Changing a minibinder against pyruvate synthase subunit PorC

The target was pyruvate synthase subunit PorC from Methanosarcina barkeri: MKEIRIHGRGGQGSVTAAEMLSVAAFEDGKFSQAFPAFGVERRGAPVQAFTRINNNPIRLRSQVYTPDYVIVQDATLLETVDVASGVKDDGIIIVNTTENPESLKLNTKARVMTVDATKVAMDIIGVPIVNTVLLGAFAGATGEINVESIQHAIRARFSGKVGEKNANAIQKAYKLIRGEEA

The starting minibinder was: MKTVKIEDLDEAGFSLDNFRKAVEANGIDIDDIDHVSFFPFRSRRDGKDYFLVMAYFRSSPGALHIDARKR

Modelled complex:
């Protein structure tokens, strides 16, 4: 079983990103869950969402306390939230930032990776919607879900040109985090 | 994409019986579900259409569970 924690701010679509990972996992022939953190969310406040992915049915309904992977949608969260909390030593943390991973100084043994998903979103989509873009980075960094399955889930969720722009941005982020594009 | 209270499912044009079968197949008690969100999804893996379902539980505030069912 692989567990993903997504950190964002209210209104940044953290739950939508968790849902789209779950749909992509289904497309890859896996079992999955997606859910928000328990409690009341307020706009702009730190929020969490979770995805579980497994080769067998999932019976758990608890929160994720020891994630394999962490996605951070907004680097300003690093100032107030311990985004590395409970992450496994062999885990991966992906941060949307212009900073190098070393400069973030996260207290963890997990691999820290970065991508400027905001720039990708602005360049390809025209708005700073990073939640979908970071799913491409997730696929590229972890290999847990095929990037094509993420793109297909996104096109099913967002029709027409919006879906295509998001799918293109997902592919760009996938290549960037893998070092396959400039 | 459509969000519907479980008691309003038939009025919203969805089969409660098909939904009950889907949740029971996943070991879920339908009485623990407050509302659901649906979206249709055609799998490229098998070429079939599904209703992908996010089930929101009464007993666990903010919890989501995705169910995928063959048509």

All structures and effects described here were computed, and none comes from a binding measurement.

With Asn26→Ser, the predicted interaction was undisturbed. Asn26, in the binder's first helix, had only grazed target Arg59, and serine stayed similarly peripheral, brushing Ile58 and Arg59. New hydrogen bonds elsewhere, to target Arg59 and Arg61, brought no net advantage, so the starting design remained the current lead.

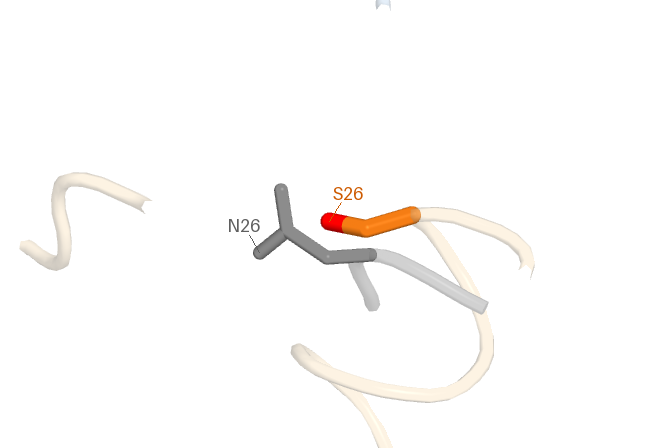
Asn26→Ser, with the old side chain gray and the new one orange; target residues, blue in close-ups, are too distant to appear here. Dashes in these pictures mark polar contacts in a single prediction; the text counts only contacts that most of the models share.

The predicted outcome of Ile28→Asp + Tyr50→Ile + Leu52→Tyr was a loss of binding. On the binder's third strand, Tyr50 had rested against target Phe26, and Leu52 against target Val23 and Phe26, while loop residue Ile28 had no lasting contact. The variant could not be placed reliably on the target and was dropped. Reshaping that hydrophobic patch may have hurt, but no single change could be blamed.

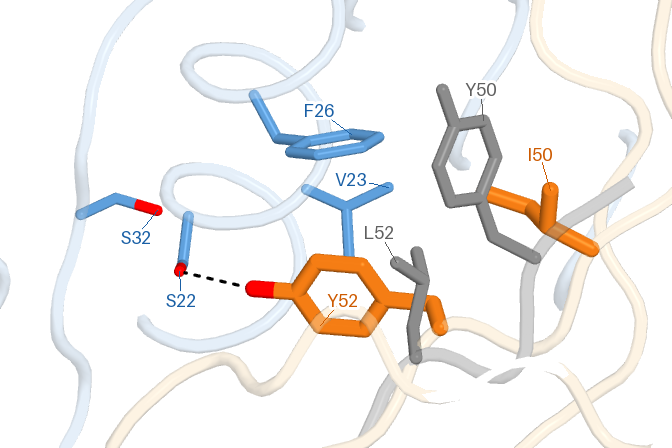
Leu52→Tyr and Tyr50→Ile beside target Ser22, Val23, Phe26 and Ser32.

When Ala25→Ser was made, the binder was predicted to bind about equally well. The helix alanine had no consistent partner, and serine merely skimmed target Ile58 and Arg59. Target Arg61 traded its contacts with binder Asp32 and Phe57 for ones with Gly27 and Ile28, apparently an even exchange. The change was not kept.

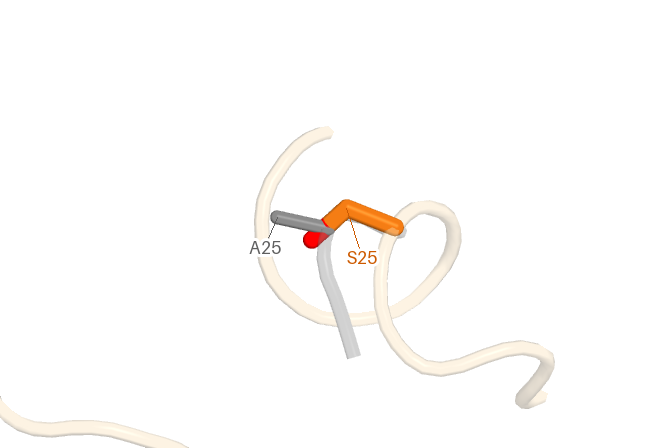
Ala25→Ser, with the old binder laid onto the new pose and no target residue near enough to draw.

Applied to this binder, Gly62→Trp was predicted to be neutral. The loop glycine had hardly reached target Phe35, whereas tryptophan lay against target Phe35, Phe38, Arg61, Ser62 and Gln63 and hydrogen-bonded to the Arg61 backbone. Losses elsewhere, including the salt bridge from binder Asp32 to target Arg61, may have offset the added packing. Glycine stayed.

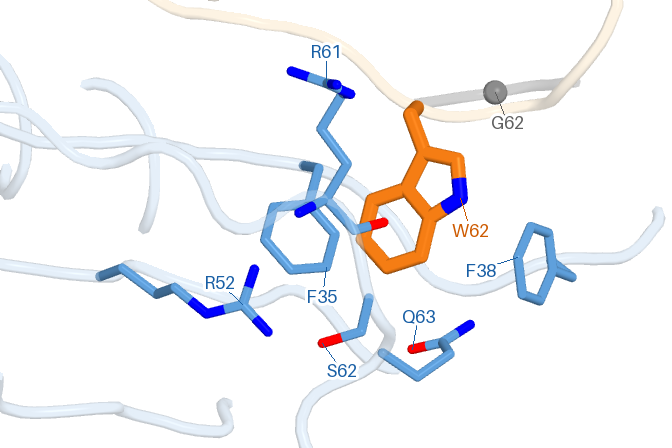
Gly62→Trp among target Phe35, Phe38, Arg61, Ser62 and Gln63, with the old binder laid onto the new pose.

In the Asp67→Ile variant, modelled recognition of the target improved over the current lead. Aspartate, on the binder's fourth strand, had made no stable contact, but isoleucine packed against target Phe26. The binder also shifted: its His65 formed a backbone-to-backbone hydrogen bond with target Ala34, while its Phe41 gave up some packing. Removing a charge beside an aromatic ring plausibly helped, since carboxylates are costly to take out of water. This variant became the current lead.

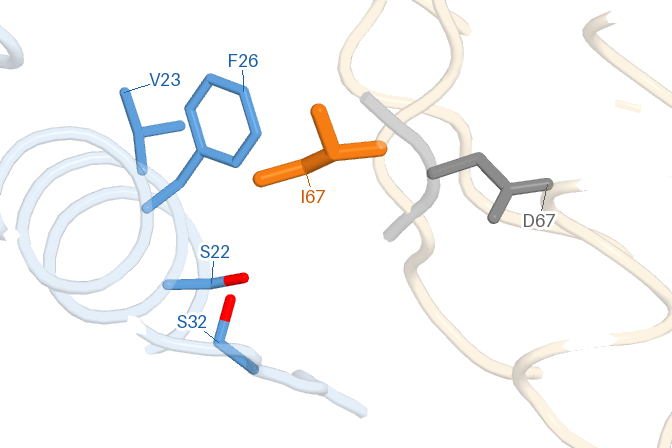
Asp67→Ile beside target Ser22, Val23, Phe26 and Ser32.

Due to Asn26→Gln, the predicted interaction was undermined. Asparagine had lightly touched target Ile58 and Arg59, and the longer glutamine reached a hydrogen bond with target Gln33. Meanwhile, binder Phe39 moved from target Met20 to Ala156. These contacts did not clearly explain the loss, and the change was discarded.

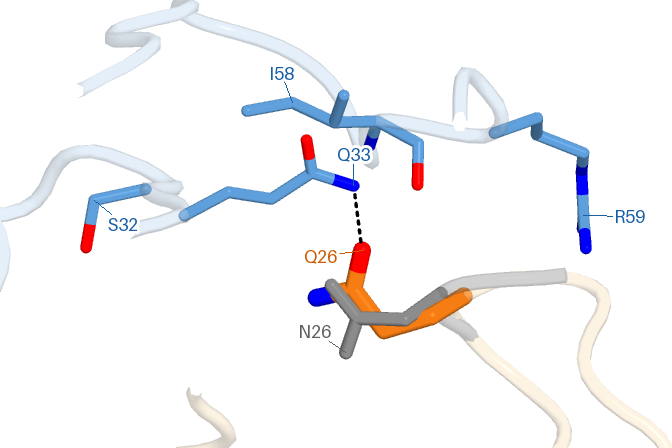
Asn26→Gln beside target Ser32, Gln33, Ile58 and Arg59.

The computed outcome of Phe41→Tyr + Phe57→Asp + His65→Lys was weaker binding. These strand positions had all been engaged: Phe41 with target Val23 and Phe26, Phe57 with target Arg61, and His65 with target Glu19 and Ala34. No dependable binding pose emerged afterwards. Adding polarity and charge at packed positions may have been costly, though the effects could not be separated. None of the changes was retained.

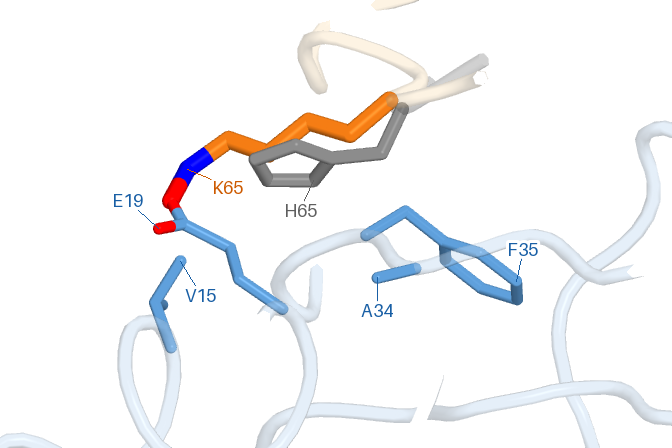
His65→Lys beside target Val15, Glu19, Ala34 and Phe35.

When Tyr50→Met was made, the binder was predicted to bind far worse. Tyrosine had leaned on target Phe26, and with methionine the binder found no convincing placement. This isolated change suggested that a flexible side chain was a poor substitute for the ring at this spot. Tyrosine was kept.

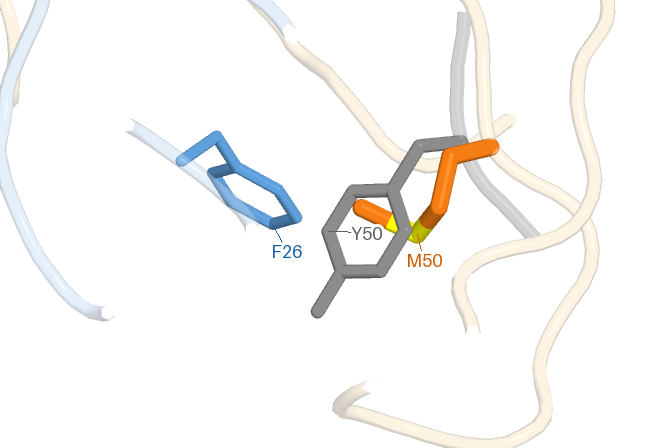
Tyr50→Met beside target Phe26.

Applied together, Tyr50→Val + Ala63→Tyr + Ile67→Asn were predicted to be neutral. Binder Val50 and Asn67 both kept contact with target Phe26, and the asparagine added hydrogen bonds to target Ser22 and Ser32. Position 63, on the fourth strand, switched from target Phe38 to Pro36. In this combination, then, position 50 did not need a ring and position 67 could be polar, although gains may have masked losses. The current lead stood.

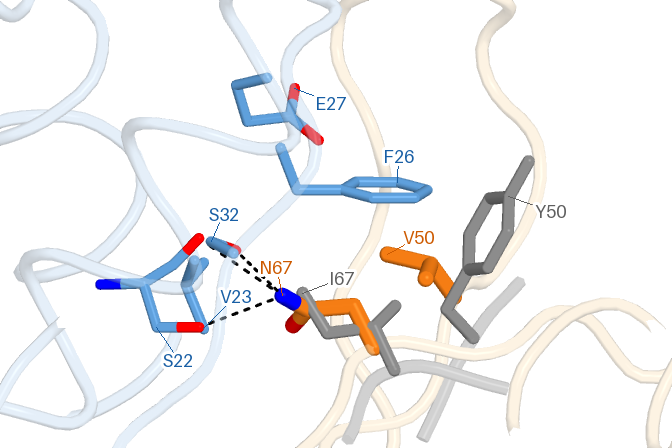
Ile67→Asn and Tyr50→Val beside target Ser22, Val23, Phe26, Glu27 and Ser32.

In the Arg44→Asn variant, predicted recognition was poorer than in the current lead. Both loop residues made a backbone hydrogen bond to target Glu27 and lay against target His152, and asparagine even added a hydrogen bond to that histidine. The contacts offered no obvious cause, though losing a long, positive side chain near a glutamate might have mattered. Arginine stayed.

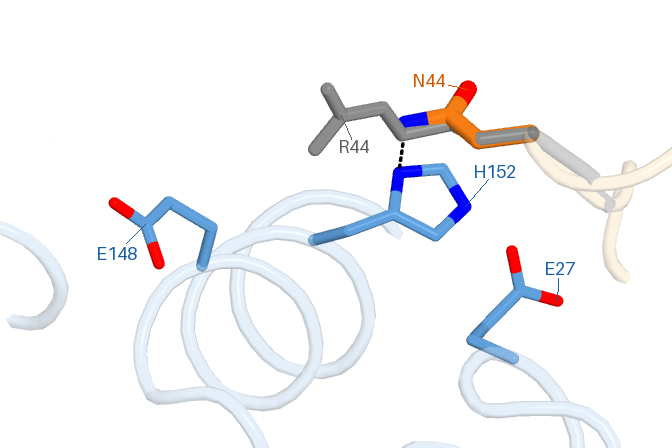
Arg44→Asn beside target Glu27, Glu148 and His152.

Due to Asn26→Leu, the modelled interaction was severely undermined. Asparagine's light contact with target Ile58 and Arg59 gave little warning, yet the leucine variant had no trustworthy pose and was rejected. With serine tolerated earlier and glutamine unfavorable, this helix position appeared to prefer a small polar side chain.

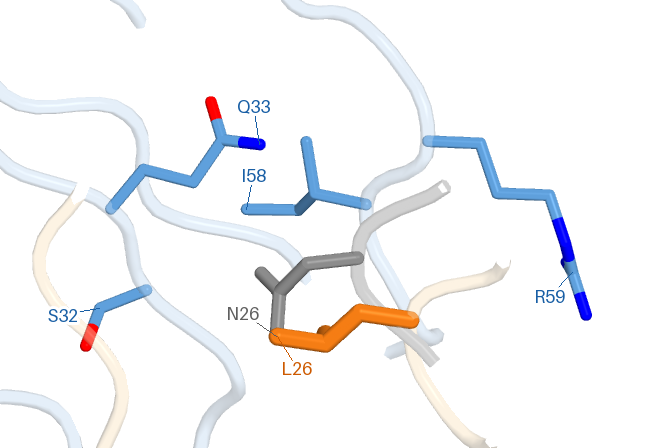
Asn26→Leu beside target Ser32, Gln33, Ile58 and Arg59.

The predicted outcome of Leu52→Asn was a large gain in binding. Leucine, on the third strand, had sat against target Glu19 and Val23. Asparagine stayed against Glu19 and also hydrogen-bonded to it, probably giving the carboxylate a polar partner where leucine had offered only hydrocarbon. Among other adjustments, binder His65 gained a hydrogen bond to target Ser22. The variant, carrying Asn52 and Ile67, became the current lead.

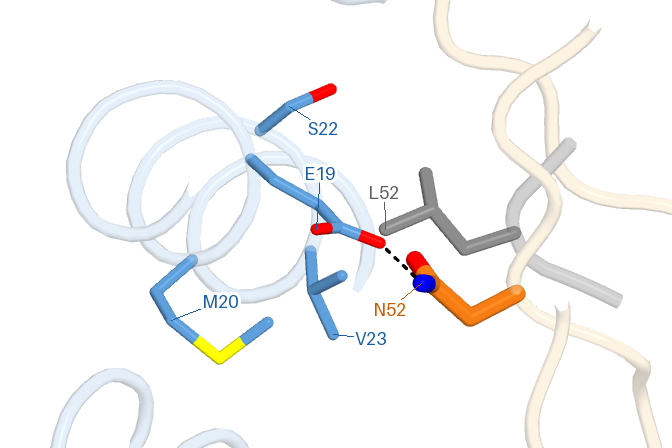
Leu52→Asn beside target Glu19, Met20, Ser22 and Val23.

When Arg44→Glu was made, the binder was expected to bind worse. In the current lead, Arg44 also hydrogen-bonded to the backbone of target Glu148. Glutamate lost that bond and gained one to target His152, while the backbone bond to target Glu27 persisted. A negative charge near those target glutamates was plausibly unfavorable, and the change was dropped.

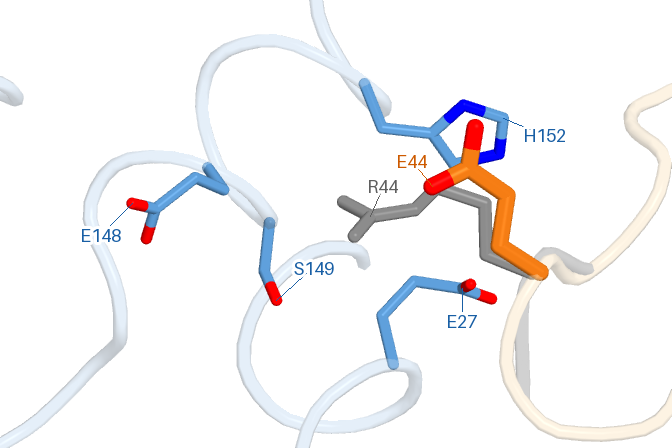
Arg44→Glu beside target Glu27, Glu148, Ser149 and His152.

Applied to the same binder, Arg44→Lys was predicted to be detrimental. Lysine retained the contacts with target Glu27 and His152 but hydrogen-bonded to target Ser149 in place of the Glu148 backbone. Positive charge alone therefore seemed insufficient, and arginine's reach or flat guanidinium group may have set it apart from all three replacements. It was retained.

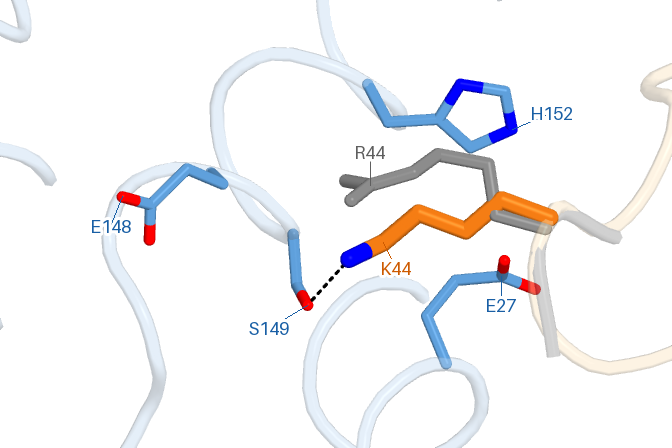
Arg44→Lys beside target Glu27, Glu148, Ser149 and His152.

In the Arg45→Tyr + Tyr50→Gln + Ile67→Val variant, computed recognition was far poorer than in the current lead. All three original residues had pressed on target Phe26, and loop residue Arg45 had also bonded to its backbone and touched target Gly29. The variant had no reliable pose and was set aside. Disturbing several neighbors of one ring was a likely cause, with each change's share unknown.

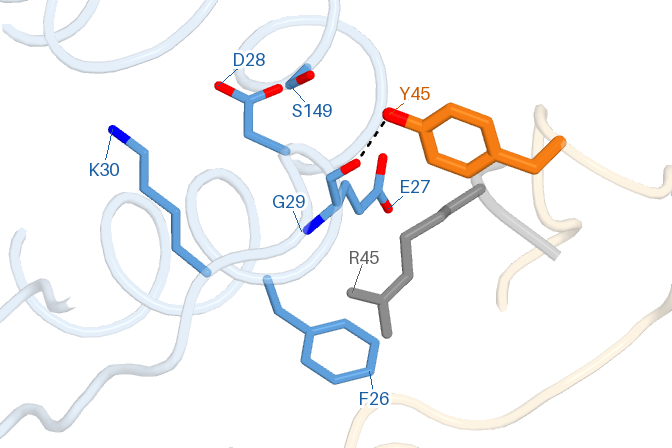
Arg45→Tyr beside target Phe26, Glu27, Asp28, Gly29, Lys30 and Ser149.

Due to Pro61→Asp + Gly62→Ser + His65→Ala, the predicted interaction was reinforced. Both loop positions had only grazed target Phe38; afterwards Asp61 brushed target Phe38 and Gly39, and Ser62 had no regular partner. Binder Ala65 gave up histidine's contacts with target Glu19 and Ser22 but kept the packing and backbone pairing with Ala34. Elsewhere, binder Glu24 and Asn26 gained hydrogen bonds to target Arg59 and Gln33, respectively. The smaller side chain or the altered loop may have let the binder settle better, but neither was tested alone. All three changes were kept.

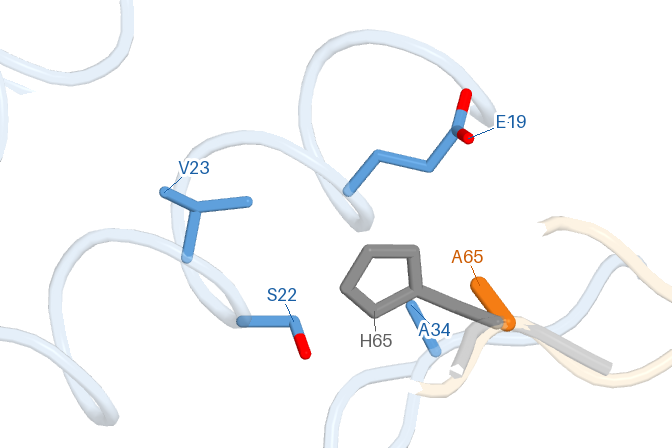
His65→Ala beside target Glu19, Ser22, Val23 and Ala34.

The best design overall carried Leu52→Asn + Pro61→Asp + Gly62→Ser + His65→Ala + Asp67→Ile and was predicted to bind far better than the start. Its sequence was: MKTVKIEDLDEAGFSLDNFRKAVEANGIDIDDIDHVSFFPFRSRRDGKDYFNVMAYFRSSDSALAIIARKR

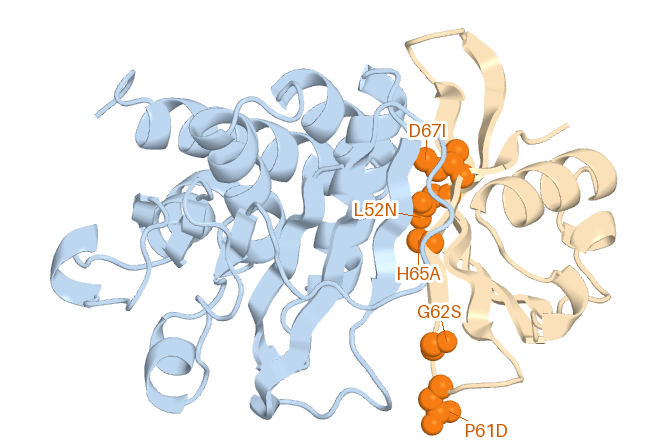
The whole final complex, with the target pale blue, the binder pale orange and side chains that differ from the start as orange spheres.

The predictions favored a binder that surrounded target Val23 and Phe26 with its own Phe41, Arg45, Tyr50 and an uncharged residue at 67, where isoleucine beat aspartate. Beside that patch, target Glu19 was better served by a hydrogen-bonding asparagine at binder position 52 than by leucine. Binder position 65 paired with target Ala34 through its backbone, and alanine sufficed there alongside Asp61 and Ser62. Arginine was preferred at binder position 44, next to target Glu27 and His152, as was a small polar residue at binder position 26.

On the binder, the predictions argued against methionine at 50, leucine or glutamine at 26, and asparagine, glutamate or even lysine at 44. Changing several neighbors of target Phe26 at once was neutral at best, and extra contacts alone were no assurance of better predicted binding.